# Reading a minibinder interface on a Bacillus DUF1694 protein

The starting design is a 93-residue minibinder that lays its second and third helices against a DUF1694 domain-containing protein from Bacillus thermotolerans.

Target sequence: MRRLKLVFEQLTDTSPIEPQEYLGMHREQIEGVLTAKQIYKEQGKKEVEGWVSLIKEGEMRLSSDLDYTYLTPYIHLAIQYHIPYLLVDHDESETNVGLVVAHSRPVDKRSIWLQEENQLS

Starting binder: NRILELLKEKEKYYEKNPEKRPLAKFVSFIFKILEDYERFKRKYKSEEEREKQRKAFYDLAELAYKVSLKEYGEEFKEEMEEVKKLAEEFLNQ

Folding the sequences together gives this model.
């Protein structure tokens, strides 16, 4: 029966976060994320610069499905900070993530999304 | 593709020589830029869009050169100029 196959999959694939969701990086590695929508709105450049400035060993990944001219400002930051980058093929319907900055080891950062400008107190 | 093979060989050579490892990193960025250009150049059909895309890749290669020259100094300028000329040749095909 297929029940044993499901148990095996749970034991070997226990993460609710698929690698494709974060362009092939594990959630615990993530310093910061931009959605495709945010990239097309040209948002988060200062935040991305902050994220890449914190990477000692890590990388930037970007969706290959996005218009390259919208990616270049973020690629510029990776080059400026000497961080390797990779354009990743993925199924666009599987994730809205367009850019990831990730460490090569787990950091378990809690807040990885672009925050609203007005955090009112 | 012949230019891409030459760049890969240069990257390996520089990486083996501790004194020239900064050049390996620069060549790696150039290789990545050109590899991405090959991947994206078929995506756009109008000549205007293709020229805009080519300029974006050229500007990235120029940025990689300027950043590397600033970081590693002019000691490697001649070797980096050769690599940049290969990149320009590749993009003008």

Binder helix 2 runs along the target strand spanning Y85 to V88, with R39 forming a salt bridge to target D89. Binder helix 3 rests on the target helix bearing Y68, I75, H76 and I79.

All structures and binding effects here are computed, not measured. Each design makes one substitution in the baseline, the best design so far. Residues belong to the binder unless marked as the target's.

## 1. K43N

K43, on helix 2, hydrogen-bonds to the backbone of target S64. The predicted outcome of K43N is a large loss of affinity. Asparagine finds no steady partner, although D36 gains a hydrogen bond to target Y85. The starting design may depend on lysine's reach to this target loop.

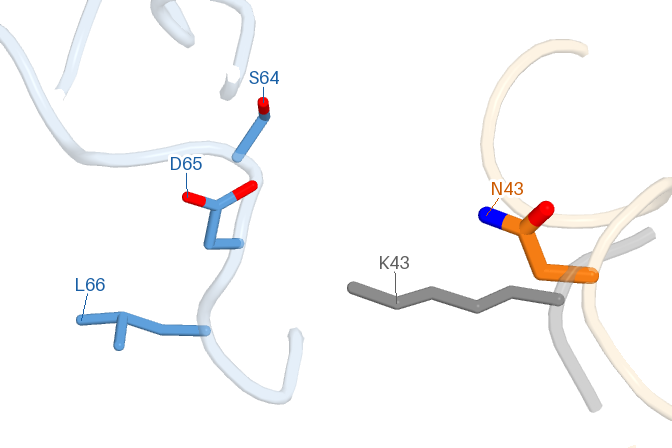
K43N near target S64, D65 and L66, with the old side chain gray, the new one orange and target residues blue. Only one of the repeated predictions is pictured each time, with dashes for its possible hydrogen bonds; some don't hold up in repeat predictions, and the text doesn't count them.

## 2. Q53N

Q53, on helix 3, hydrogen-bonds to target D67. The computed verdict on Q53N is essentially unchanged binding, so Q53 stays. The shorter amide loses that bond and only grazes target Y68 and T69, suggesting that the bond contributes little.

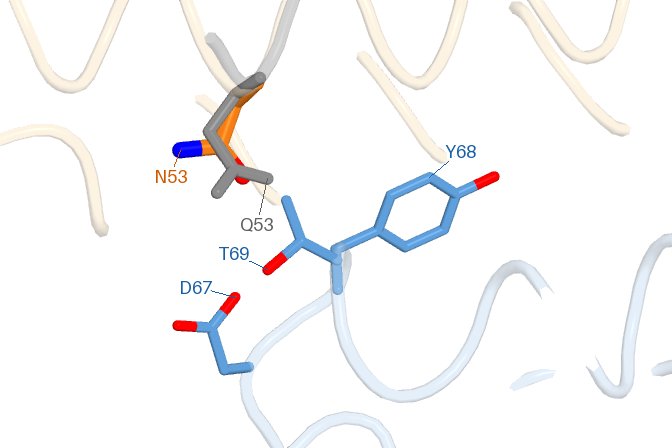
Q53N with target D67, Y68 and T69.

## 3. K43L

Leucine replaces K43 and its link to the target S64 backbone. In this binder, K43L is predicted to reduce binding sharply. The model cannot place the variant reliably, so its contacts are unknown. Leucine's side chain cannot donate a hydrogen bond, which may matter in this background.

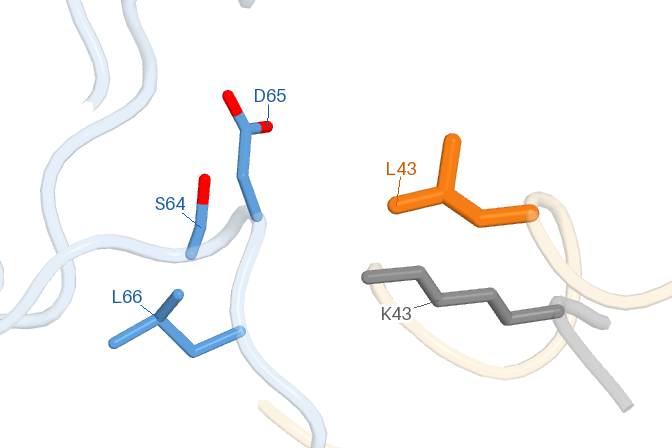
K43L with target S64, D65 and L66.

## 4. A64E

A64, on helix 3, just brushes target I79. What A64E does, in the prediction, is weaken binding greatly. Glutamate hardly reaches I79 either; F29 loses target H82, while K32 and Q53 gain contacts. A larger, charged group beside a nonpolar patch is plausibly costly, though the contacts do not establish this.

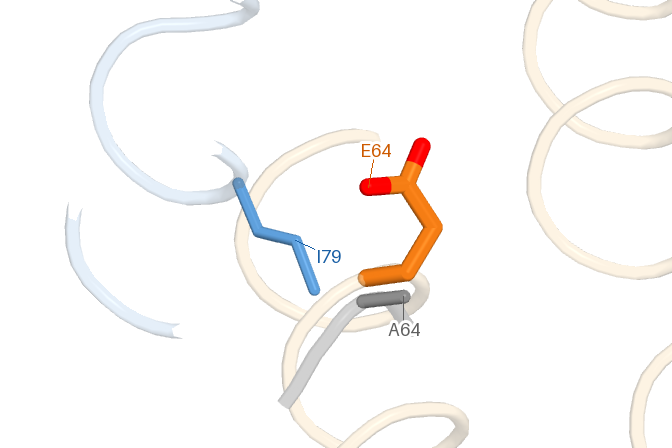
A64E beside target I79.

## 5. K32Q

K32, on helix 2, lies against target Y85. K32Q leaves the modelled hold on the target tighter, and becomes the baseline. Glutamine keeps the contact and D36 gains a hydrogen bond to Y85, while R39, F40 and K52 each shed some packing. A neutral amide may sit more comfortably beside this strand than a charged amine.

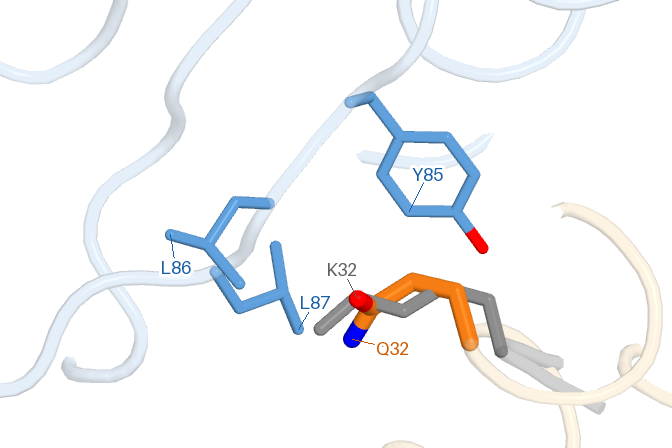
K32Q with target Y85, L86 and L87.

## 6. V67L

V67, on helix 3, touches target Q80 and H82. With V67L, the binder likely ranks below the baseline in predicted affinity. Leucine meets target I79 and Q80 instead, and L60 loses target H76, amid other gains and losses. The extra bulk may nudge helix 3 out of its preferred seat.

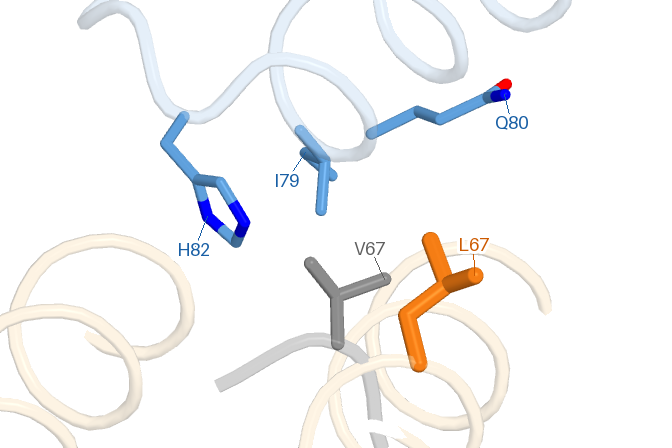
V67L with target I79, Q80 and H82.

## 7. L60V

L60, on helix 3, nestles against target Y68, I75 and H76. For L60V the prediction is a gain of affinity, and the substitution joins K32Q in the baseline. Valine contacts target Y68 and T72. F40, K52 and Q53 recover contacts with target S64, T69 and D67, respectively, while D36 loses its bond to target Y85. A smaller nonpolar group may let the helices settle together better.

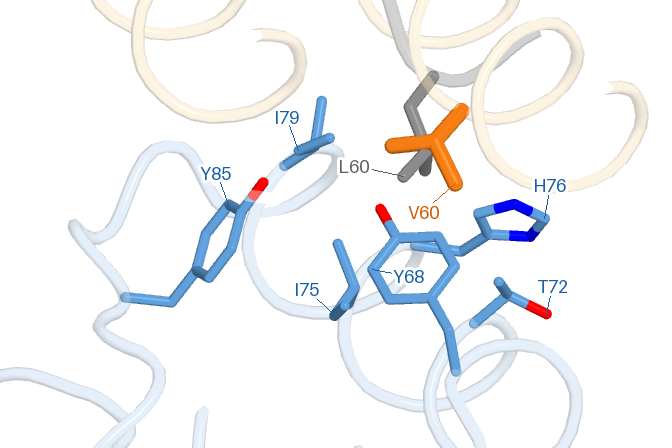
L60V with target Y68, T72, I75 and H76.

## 8. D36L

D36, on helix 2, rests against target L87. The verdict on D36L is greatly reduced predicted binding. No reliable pose emerges, so contacts cannot explain the result. Pairing leucine with leucine looks natural, but aspartate may supply polarity that this spot near the strand needs.

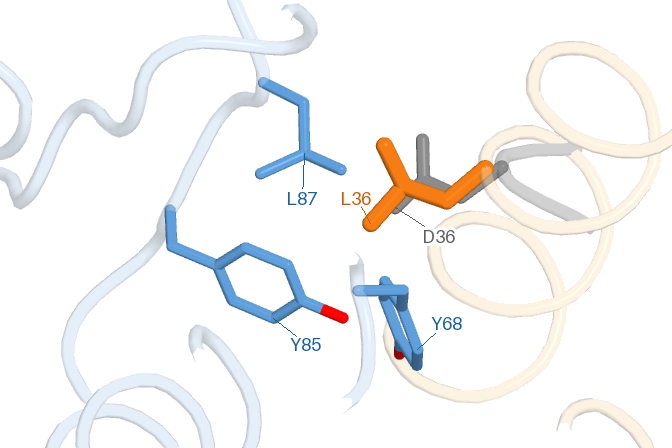
D36L laid onto the earlier design's pose, with target Y68, Y85 and L87.

## 9. K43Y

K43 still bonds to the target S64 backbone. In this binder, K43Y does not appreciably alter predicted binding, and lysine stays. Tyrosine makes no lasting contact, and K52 slips off target T69. The current baseline apparently manages without the lysine's bond.

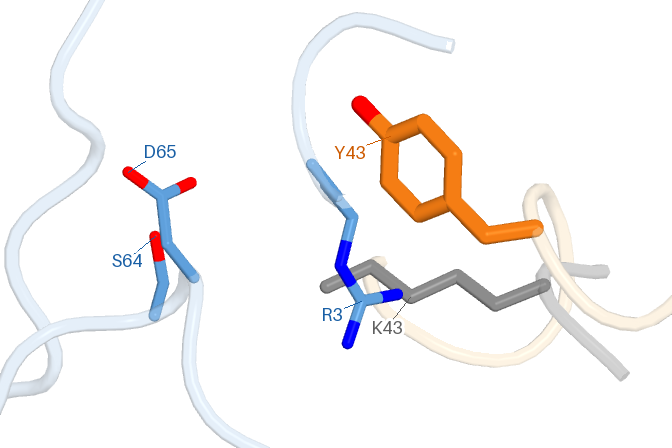
K43Y with target R3, S64 and D65.

## 10. Y44W

Y44, in the loop after helix 2, now only skims target D67 and Y68. Y44W is expected to leave binding about as it was, and is not kept. Tryptophan finds no stable contact, so a bigger ring seems to offer nothing at this edge.

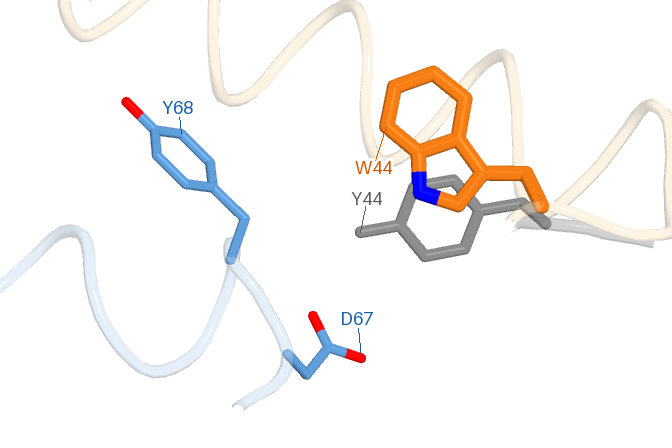
Y44W with target D67 and Y68.

## 11. K52E

K52, early in helix 3, leans on target T69. K52E leaves the computed grip much as it was, so the baseline stands. Glutamate drops the contact. Tolerance of a charge reversal suggests that this position is peripheral.

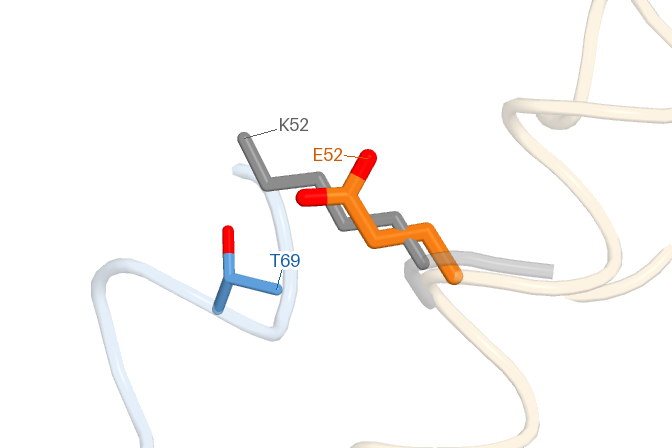
K52E near target T69.

## 12. K43N

Asparagine again replaces K43, the partner of the target S64 backbone, now alongside Q32 and V60. With K43N, the binder is predicted to rank beside the baseline, which is retained. Asparagine makes no steady contact, just as in design 1, where the penalty is large. The two intervening substitutions may together make the interface less reliant on K43: an outcome depends on its background.

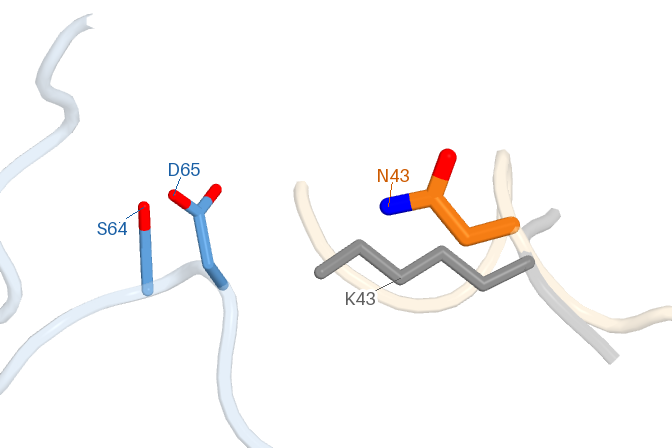
K43N with target S64 and D65.

## 13. V60N

V60 sits against target Y68 and T72. The predicted outcome of V60N is a loss of affinity. Asparagine hydrogen-bonds to target Y68 and H76, and D36 to target Y85, but R39 loses its bond to the target L87 backbone and K52 leaves target T69. Polar groups give up water on burial, and the new bonds may not repay that cost.

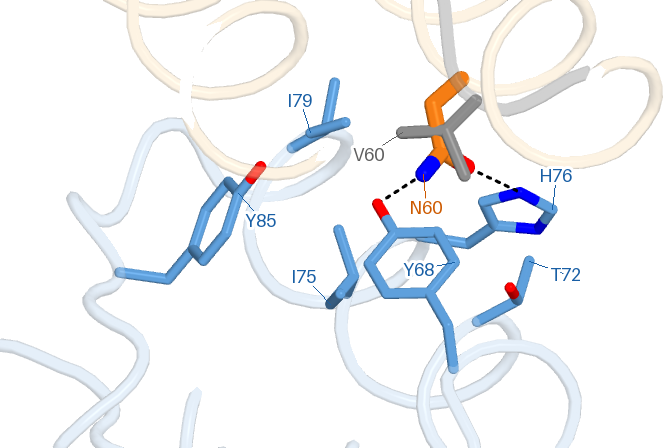
V60N with target Y68, T72 and H76.

## 14. K52N

Asparagine replaces K52, which touches target T69. The modelled verdict on K52N is roughly unchanged binding, and it is not adopted. The contact disappears, as with glutamate, again suggesting that it is dispensable.

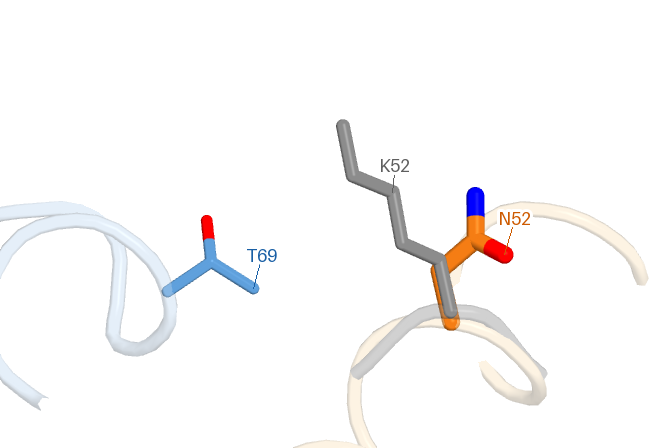
K52N near target T69.

## 15. F29L

F29, on helix 2, presses against target I79 and Y85. In this binder, F29L is predicted to boost binding, and it is carried forward. Leucine keeps only I79, and A64 loses its contact with that target residue, but Q32 gains a hydrogen bond to the target Y85 backbone. Removing the ring may let helix 2 fit the strand more closely.

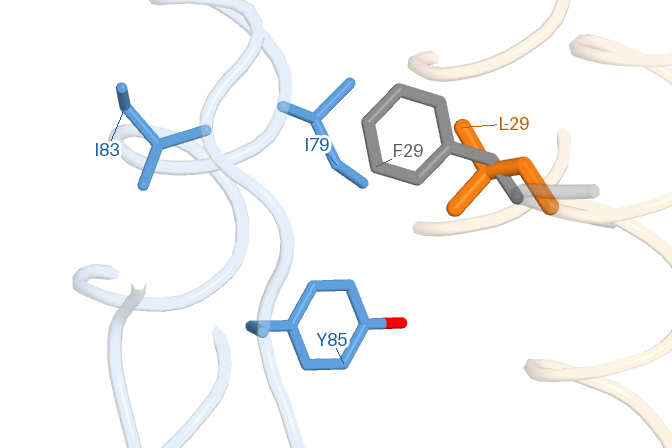
F29L with target I79, I83 and Y85.

## 16. F57M

F57, on helix 3, packs against target Y68. What F57M does, by computation, is reduce binding. Methionine still reaches Y68, while Q53 loses its bond to target D67. Since that bond seems minor in design 2, the likelier cause is trading a rigid aromatic face for a flexible chain.

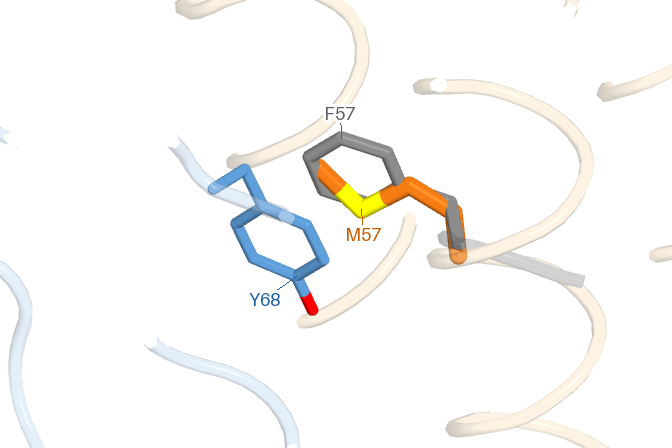
F57M beside target Y68.

## 17. F40Y

F40, on helix 2, contacts target S64, Y68 and L87. F40Y leaves the predicted hold about the same, so phenylalanine stays. Tyrosine adds hydrogen bonds to the backbone of target S64 and L66 and still packs against S64 and Y68, but no longer L87. The polar gain and nonpolar loss may cancel.

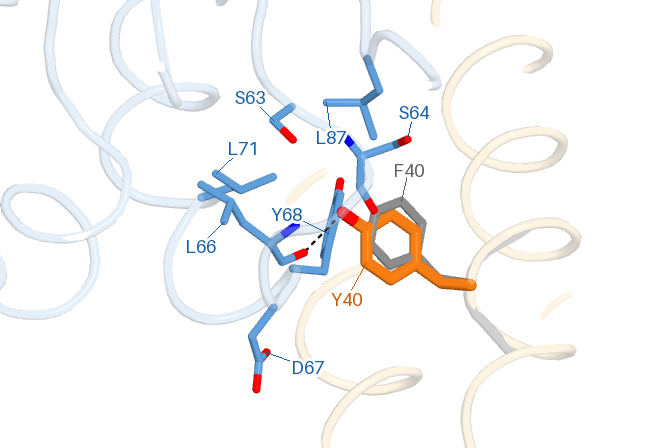
F40Y with target S64, L66, Y68 and L87.

## 18. K43E

Glutamate replaces K43, which bonds to the target S64 backbone. With K43E, predicted affinity is about level with the baseline, which stands. Glutamate has no steady partner, and K52 loses target T69. Even the opposite charge appears tolerable in this background.

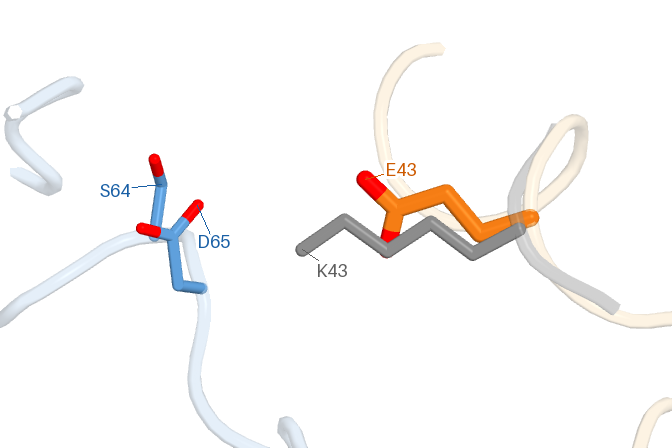
K43E with target S64 and D65.

## What this target wants

The best design carries K32Q, L60V and F29L. It is predicted to bind far better than the start, with a confidently modelled interface.

Final binder: NRILELLKEKEKYYEKNPEKRPLAKFVSLIFQILEDYERFKRKYKSEEEREKQRKAFYDVAELAYKVSLKEYGEEFKEEMEEVKKLAEEFLNQ

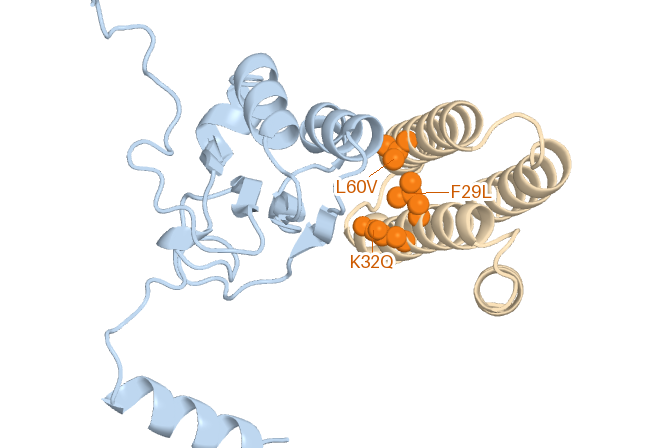
The final complex, with the target pale blue, the binder pale orange and side chains that differ from the start as orange spheres.

Along the target helix, the predictions favor nonpolar side chains of modest size: L29 against target I79, V60 against target Y68 and T72, and V67 against target I79 and Q80, with alanine kept at 64. Target Y68 appears to suit aromatic neighbors, with phenylalanine at 57 and either phenylalanine or tyrosine at 40.

Along the target strand, they favor polar residues: neutral Q32 at target Y85 and D36 beside target L87. R39 bonds to the target L87 backbone and pairs with target D89, though neither it nor the contacting L63 and E71 is varied here.

Positions 44, 52 and 53 tolerate the substitutions tried, and 43 tolerates several once Q32 and V60 are present. The predictions argue against glutamate at 64, leucine at 36 or 67, asparagine at 60, methionine at 57, and replacing K43 in the starting background. Overall, they favor a good fit over added bulk or extra hydrogen bonds alone.